# Tuning a minibinder against COP9 signalosome subunit 8

The target is subunit 8 of the COP9 signalosome from Syrphini, a tribe of hoverflies. The sequence used may cover just one domain.

Target sequence: MQPDKYTDLVKQLEDEELESCISAEQYIQLLAAYLYQDDLSNAKYLWKRIPQSTKTGNKELEKLYTLCLALKNNNTAEFFKAISYTWSPAIKDLMTDLEEKIRQDVFTLVGKSYTYIYENKLMELTALAQDPLRKACESMDWKLEQDAQQQSLVVPKLKPNAELINTPSEDLLYTLTEFVSFLEN

The starting design is a helical minibinder of 90 residues.

Starting sequence: GSDEVEEAGRYVTEKEAVRPQDKEIVEEVLRLLQDLFERFKDELSPSTVALVEDKLDIAEDLSEDDSESARKIAFRFFLAAIKKIAAQLS

Predicted starting complex, target first:
């Protein structure tokens, strides 16, 4: 297991929870850190043990649990919708890091899954507008092309070339099965 | 006294190392700690009593869960409760 940027914070907060009754802010920080670590089991059981009096009326805790459910269900559209919340200073940087991590995971999955993808579909999957999307593609050396109808296509660099009638190759049939599972969760 | 609490801590640590996910073992550990707490409760400060009650309540809820992950997490709270009792009695 590789330690990450928030490993020490998690250990500190876990120790504090064991030694005392911790505050709503400490629960918020710990829950957010578990989400960053993709430790959804610990996130689930943390949510279950937070006192109901602490949960009631705490919009930030409720939003964090909405993100937990979105991650568990592989629902990236709901994830990007919910993470746009204005986070408290205690977790603002962590949530920025989490959003970047999840967006990069989407790019990685698309790069494994697609020989070509329409630009507008990639914008939808990454929750990026056209200009930021093109900047991200440029930084990854992903190329823009056009199809016969002049529709913009993105060519991921990490995907082997494979060709089919529409956009996807035979590799896409394998990848679509994986990706459909990703989207339908 | 404190010898009994220390022995309980070694027992719980041993069970965590061997089979932390086993439902019958987790339930046995919970009963041991609840009994230990009730027997020594009058020797603990009110703040320690409240804290141990909180951690044992959490552990009880986790112990009743069907998930192996919940039962493994319960051991963190078992050990926290024992440590608080032991610190007060030493």
């Amino acid at each position: 297991m590789q330690p990450d940027k928030y490993t020490d914070l998690v250990k500190q907060l876990e120790d504090e929870e064991l030694e005392s009754c911790i505050s709503a802010e400490q629960y918020i920080q710990l829950l957010a850190a578990y989400l960053y670590q993709d430790d959804l089991s610990n996130a689930k059981y943390l949510w279950k043990r937070i006192p109901q009096s602490t949960k009631t009326g705490n919009k930030e805790l409720e939003k964090l649990y909405t993100l937990c459910l979105a991650l568990k269900n592989n629902n990236t559209a709901e994830f990007f919708k919910a993470i746009s919340y204005t986070w408290s200073p205690a977790i603002k940087d962590l949530m920025t890091d989490l959003e970047e991590k999840i967006r990069q995971d989407v790019f990685t999955l698309v790069g494994k899954s697609y020989t070509y993808i329409y630009e507008n579909k990639l914008m939808e999957l990454t929750a990026l507008a056209q200009d930021p999307l093109r900047k991200a593609c440029e930084s990854m050396d992903w190329k823009l092309e056009q199809d016969a109808q002049q529709q913009s296509l993105v060519v991921p660099k990490l995907k082997p070339n494979a060709e089919l009638i529409n956009t996807p190759s035979e590799d896409l049939l394998y990848t679509l099965t994986e990706f459909v599972s990703f989207l339908e969760n | 006294g404190s010898d009994e609490v220390e022995e309980a801590g070694r027992y719980v640590t041993e069970k965590e190392a061997v089979r932390p996910q086993d439902k019958e073992i987790v339930e046995e550990v919970l009963r041991l700690l609840q009994d230990l707490f009730e027997r020594f409760k009058d020797e603990l400060s009110p703040s320690t009593v409240a804290l141990v009650e909180d951690k044992l309540d959490i552990a009880e809820d986790l112990s009743e869960d069907d998930s192996e992950s919940a039962r493994k997490i319960a051991f963190r709270f078992f050990l926290a409760a024992i440590k608080k009792i032991a610190a007060q009695l030493s």

The site includes target residues E17, L18, E19, Y27, S41, N42, Y45, K48 and R49 in helices, and S20, C21 and P51 in loops. The binder faces it with helices 3 and 4 and the loop between them.

All structures and effects on binding here are computed, not measured. Each variant is built on and compared with the template, the best design so far. Mutations are always in the binder.

## 1. F77H

F77, in helix 4, packs against the target's E17, L18 and R49. Histidine here is predicted to be strongly deleterious, and the template stays. The variant cannot be placed reliably on the target. A smaller, more polar ring probably makes a poorer partner for leucine and the nonpolar stems of glutamate and arginine.

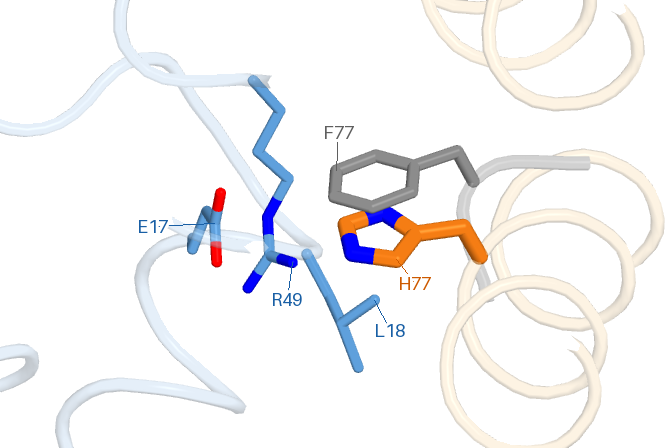
F77H beside target E17, L18 and R49, with the old side chain gray, the new one orange and target residues blue. These views use one predicted model apiece and draw its polar contacts as dashes; the text goes by what most predictions agree on, which may be fewer bonds.

## 2. S67V/A70Y/I73W

All three positions meet the target's Y45: loop residue S67 by a hydrogen bond, A70 and I73 by packing from helix 4. Predicted affinity is far lower, with no dependable model of the complex. Valine removes a hydroxyl and two large rings may crowd Y45, but these effects cannot be separated.

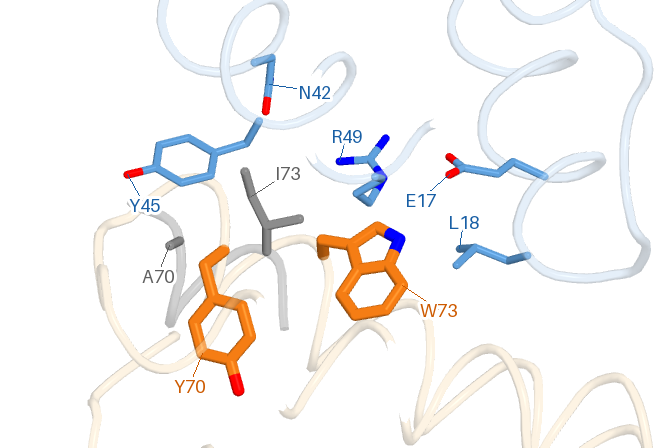
I73W and A70Y with target E17, L18, N42, Y45 and R49.

## 3. G1S/L51I/D54Q

G1 has no stable target contact. In helix 3, L51 packs against the target's S20 and D54 grazes C21. The combination is predicted to improve binding and becomes the template.

I51 keeps the S20 contact, Q54 now packs against C21, and S1 makes no stable contact. Elsewhere, binder K84 stops packing on the target's E19 but keeps its polar bonds to it. The longer, neutral glutamine may reach the target loop better, though no variant isolates it.

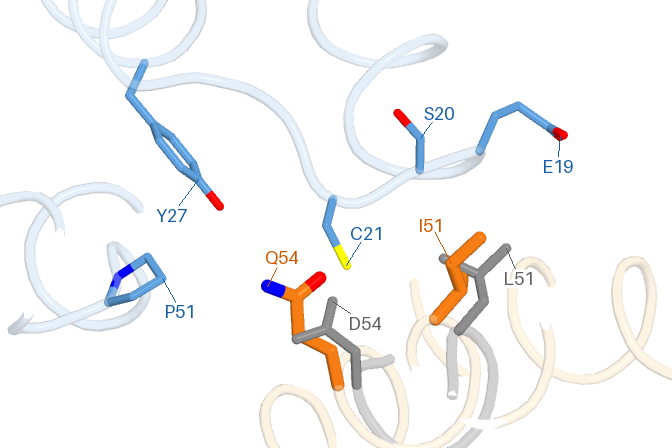
L51I and D54Q with target E19, S20, C21, Y27 and P51.

## 4. F77H

In the new template, F77 still lies against the target's E17, L18 and R49. The calculation again strongly disfavors histidine, and the binding position is uncertain. The mutations just adopted apparently do not compensate for losing the phenyl ring.

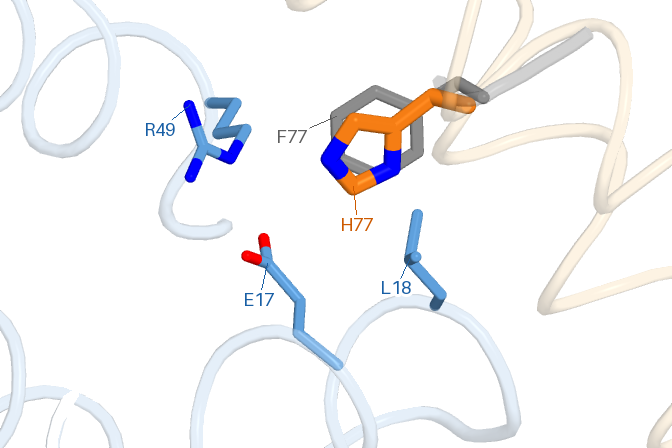
F77H with target E17, L18 and R49.

## 5. I58E/A70S/I73H

I58, in helix 3, packs against the target's R49, while A70 and I73 touch Y45. This variant is expected to be a much weaker binder, and no trustworthy pose emerges. Glutamate could in principle pair with arginine, but making three nonpolar contact residues polar probably sacrifices too much packing.

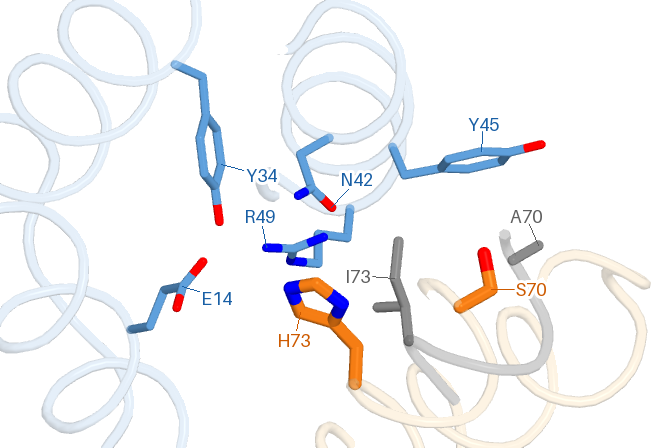
I73H and A70S overlaid on the template's pose, near target N42, Y45 and R49.

## 6. R76Y/F77Q/K84N

Along helix 4, R76 forms a salt bridge with the target's E14, and F77 covers E17, L18 and R49. K84 binds E19 through a salt bridge and a backbone hydrogen bond. The set is predicted to impair binding severely, leaving the complex poorly defined. Losing the phenyl ring might suffice, but two charge pairs go with it.

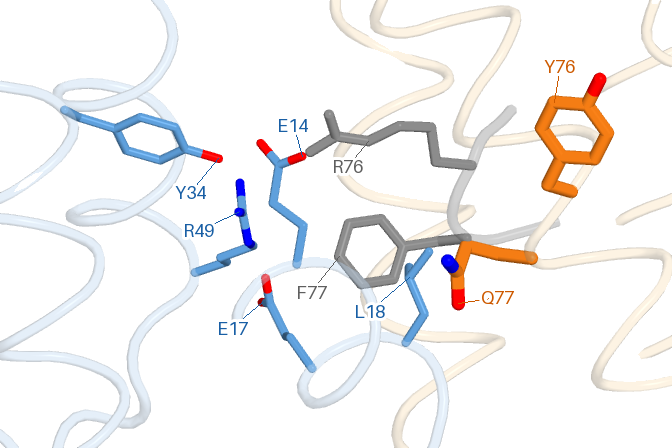
R76Y and F77Q overlaid on the template's pose, near target E14, E17, L18 and R49.

## 7. Q54M/A70I/F77E

Q54 touches the target's C21, A70 touches Y45, and F77 contacts E17, L18 and R49. Predicted affinity falls sharply, and the binder's placement is unreliable. Glutamate puts a negative charge near the target's E17 in place of a hydrophobic ring, a plausible cause that leaves the other two mutations hard to judge.

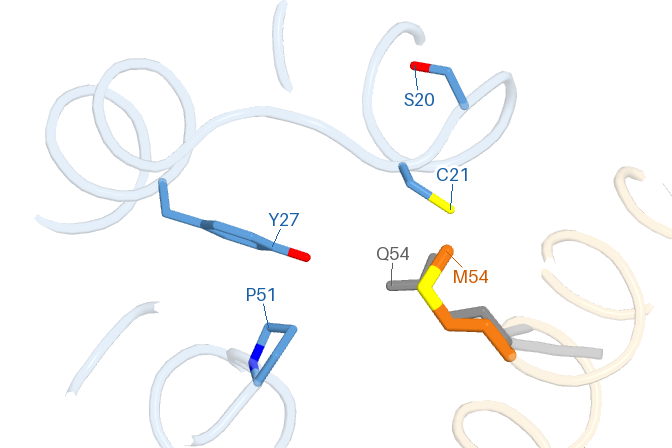
Q54M overlaid on the template's pose, near target S20, C21, Y27 and P51.

## 8. F78L

F78 sits in helix 4 and has no steady contact with the target. Leucine is predicted to be beneficial and is carried into the template. L78 makes no such contact either, so contacts do not explain the gain. A change in the binder's internal packing is one possibility.

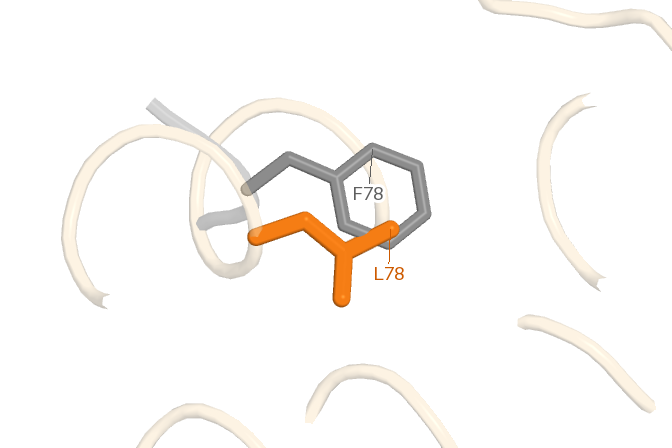
F78L, with no target residue close enough to draw.

## 9. D22E/F77H/S90N

Loop residues D22 and S90 make no lasting target contact, whereas F77 meets E17, L18 and R49. The variant is strongly disfavored by the calculation.

E22 and N90 remain off the interface, and H77 keeps E17 and L18 but loses R49. Binder S69 gains packing on the target's Y45, while binder K55 loses its hydrogen bond to the S20 backbone. The missing R49 contact suggests that phenylalanine spans a gap that histidine cannot.

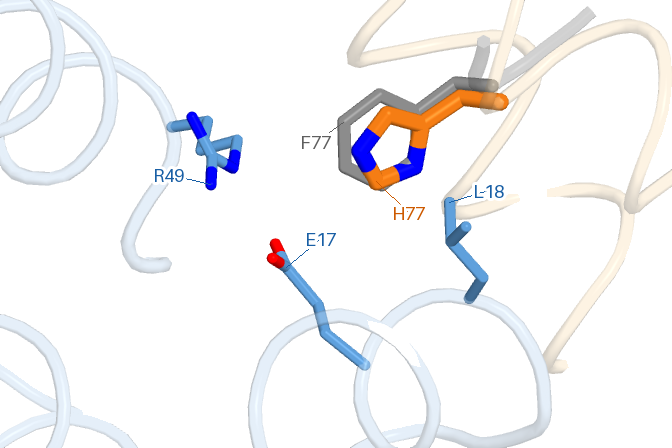
F77H with target E17, L18 and R49.

## 10. E16I/I25L/S69E

E16 in helix 1 and I25 in helix 2 lie off the interface, and S69 in helix 4 only brushes the target's S41 and Y45. Together the mutations are predicted to be neutral and are not kept. E69 packs against Y45, while I16 and L25 gain no stable contact. An added contact need not bring a predicted gain.

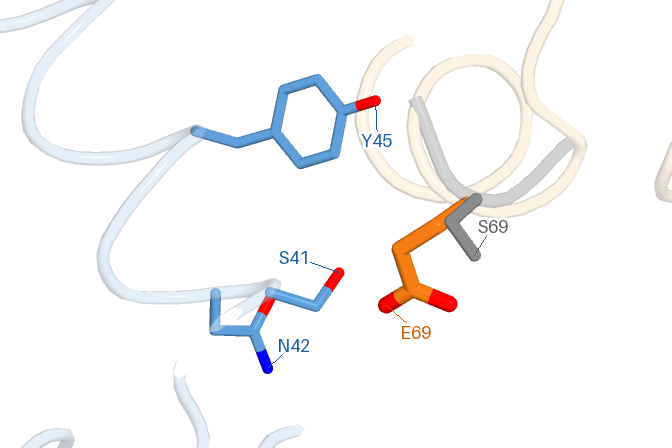
S69E near target S41, N42 and Y45, with the old binder overlaid on the new pose.

## 11. A50V/I73M/K84W

A50, in helix 3, lightly touches the target's C21. I73 packs against Y45, and K84 makes its polar bonds to E19. A much weaker binder is expected.

V50 has no steady contact, M73 leaves Y45 and merely skims E14, Y34, N42 and R49, and W84 only grazes L18 and E19. Binder I51 and Q54 lose their packing, and D65 its salt bridge to the target's K48. Binder R76 gains salt bridges to E14 and D15 and packing on L18. Such widespread changes suggest that the binder shifts into a poorer fit.

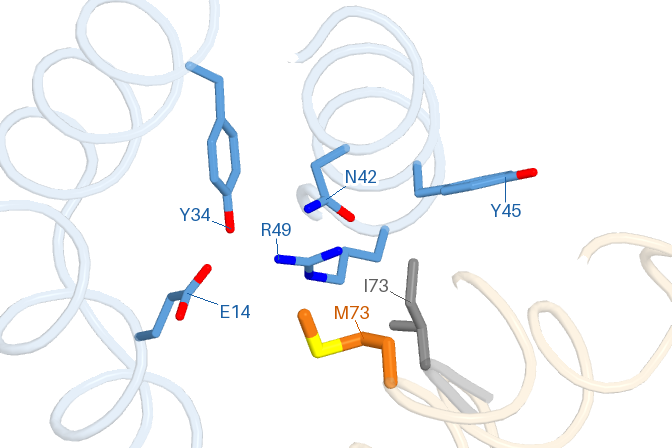
I73M with target E14, Y34, N42, Y45 and R49.

## 12. D57S

D57, in helix 3, has no stable target contact. Predicted affinity is essentially unchanged, so the template stays. Serine makes no contact either, and the lost charge seems to matter little.

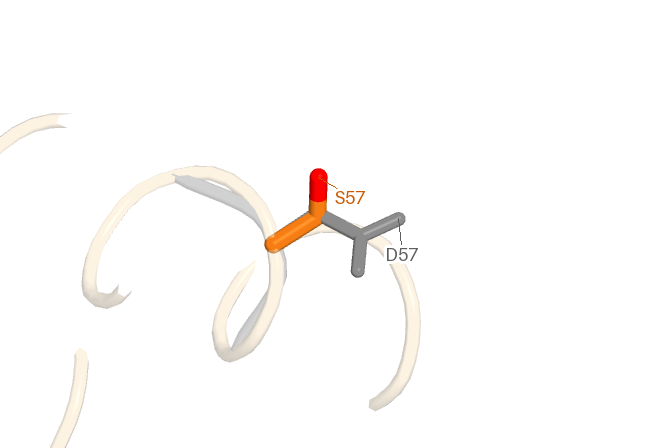
D57S, with no target residue near enough to show.

## 13. K55E/F77L/K84R

K55, in helix 3, hydrogen-bonds to the backbone of the target's E17 and S20. F77 packs on E17, L18 and R49, and K84 pairs with E19. These mutations are predicted to be highly deleterious, and no reliable complex results. Glutamate cannot donate hydrogen bonds to backbone carbonyls, and leucine lacks a flat ring. Either could dominate, obscuring the milder K84R.

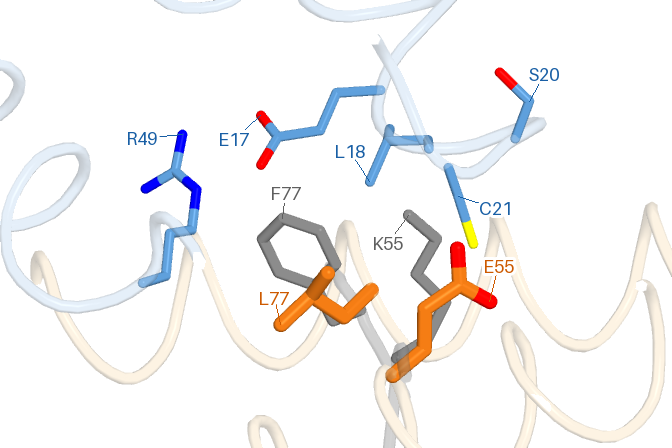
K55E and F77L overlaid on the template's pose, near target E17, L18, S20 and R49.

## 14. F77H

F77, now next to L78, still contacts the target's E17, L18 and R49. With histidine, predicted affinity is again far lower. H77 retains E17 and L18 but not R49, as in variant 9. With no other mutation involved, this supports a role for the phenyl ring against arginine, perhaps a cation–π interaction.

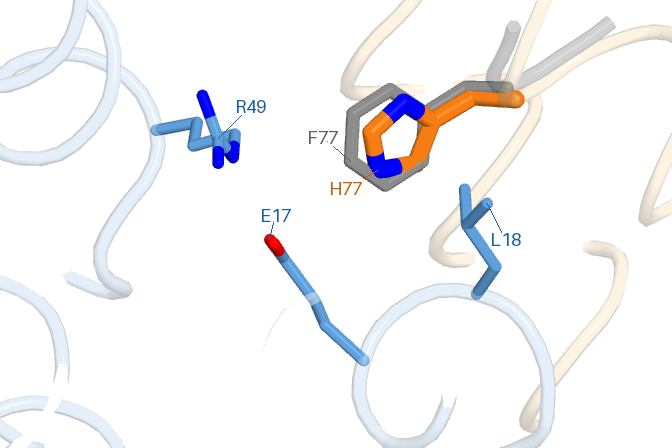
F77H alongside target E17, L18 and R49.

## 15. S67K

S67 hydrogen-bonds to the target's Y45 from the loop between helices 3 and 4. Lysine alone is predicted to impair binding greatly, and the pose becomes uncertain. Like valine in variant 2, it lacks serine's small hydroxyl side chain, which may both hold Y45 and suit the loop's shape.

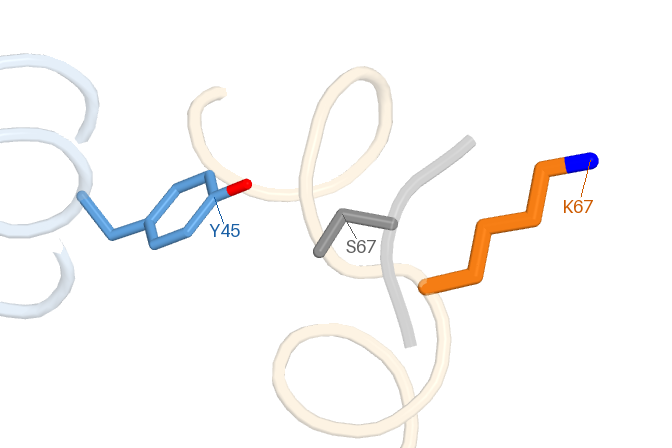
S67K overlaid on the template's pose, beside target Y45.

## 16. A50R/K55L/F77L

A50 grazes the target's C21, K55 bonds to the E17 and S20 backbone, and F77 rests on E17, L18 and R49. The calculation heavily disfavors this set and cannot settle its placement. As in variant 13, both the lysine's amino group and the phenyl ring are lost, so their contributions remain entangled.

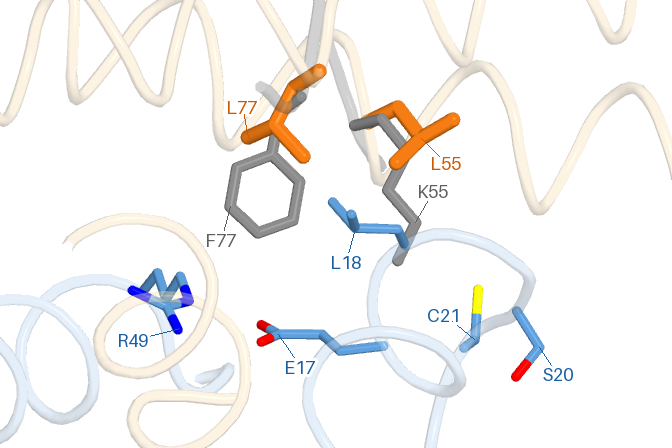
F77L and K55L overlaid on the template's pose, near target E17, L18, S20 and R49.

## 17. D65E

Loop residue D65 forms a salt bridge with the target's K48. Glutamate is predicted to be neutral and is not adopted. E65 preserves the bridge and adds packing against Y45 and K48. The shared negative charge probably matters more than side-chain length.

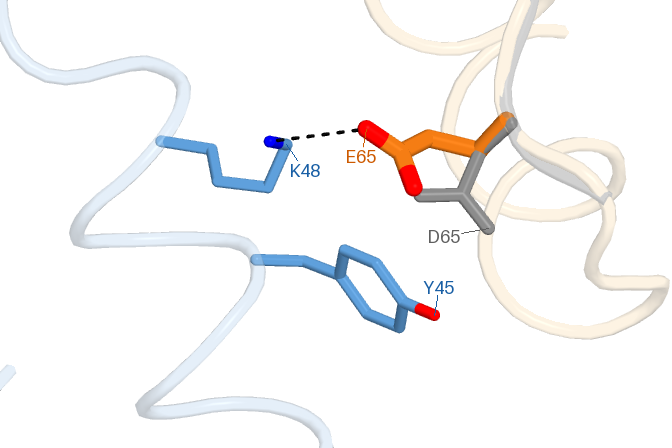
D65E with target Y45 and K48.

## 18. I51K/I58W/K84T

I51 packs against the target's S20, I58 against R49, and K84 pairs with E19. Much weaker binding is expected, with no credible bound arrangement. Lysine adds charge at a packing position, tryptophan may be too bulky, and threonine cannot form the salt bridge. Any of these could contribute.

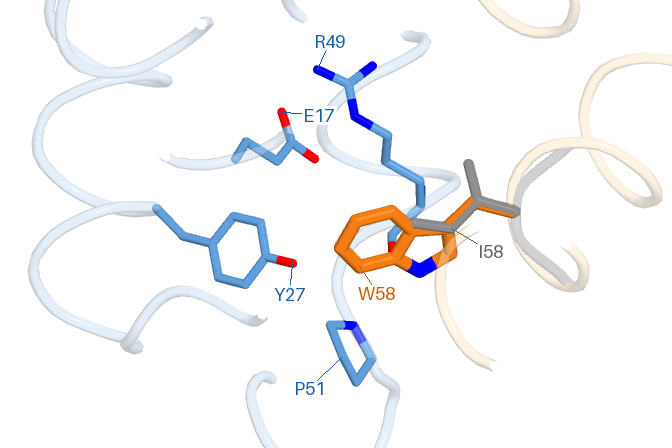
I58W overlaid on the template's pose, near target E17, Y27, R49 and P51.

## What the target wants from a binder

The best design is variant 8, which carries G1S/L51I/D54Q/F78L. It is predicted to bind better than the starting design, and its interface is modelled with confidence.

Final sequence: SSDEVEEAGRYVTEKEAVRPQDKEIVEEVLRLLQDLFERFKDELSPSTVAIVEQKLDIAEDLSEDDSESARKIAFRFLLAAIKKIAAQLS

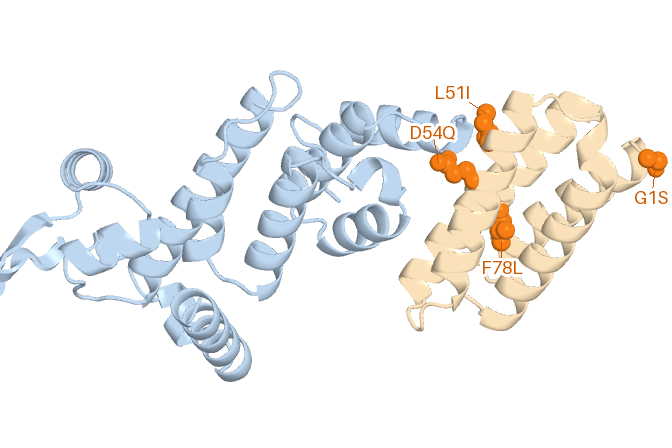
The final complex, with the target pale blue, the binder pale orange and side chains that differ from the start as orange spheres.

The predictions most clearly favor phenylalanine at binder position 77, against the target's E17, L18 and R49, and serine at 67, hydrogen-bonded to Y45. Both suffer large predicted losses from a single substitution.

The favored design also surrounds the target's Y45 with nonpolar L62, A70 and I73, and packs I58 on R49, A80 on L18, I51 on S20 and Q54 on C21. Lysines at 55 and 84 bond to the target's stretch from E17 to S20. Where these positions are mutated, it is always in combination, so their individual needs are less certain. Either acidic residue serves at 65, opposite the target's K48, and leucine is preferred to phenylalanine at 78, outside the interface.

The calculations argue against replacing F77 or S67, and against combinations that put bulky or polar side chains at 58, 70 and 73 or remove the two lysines.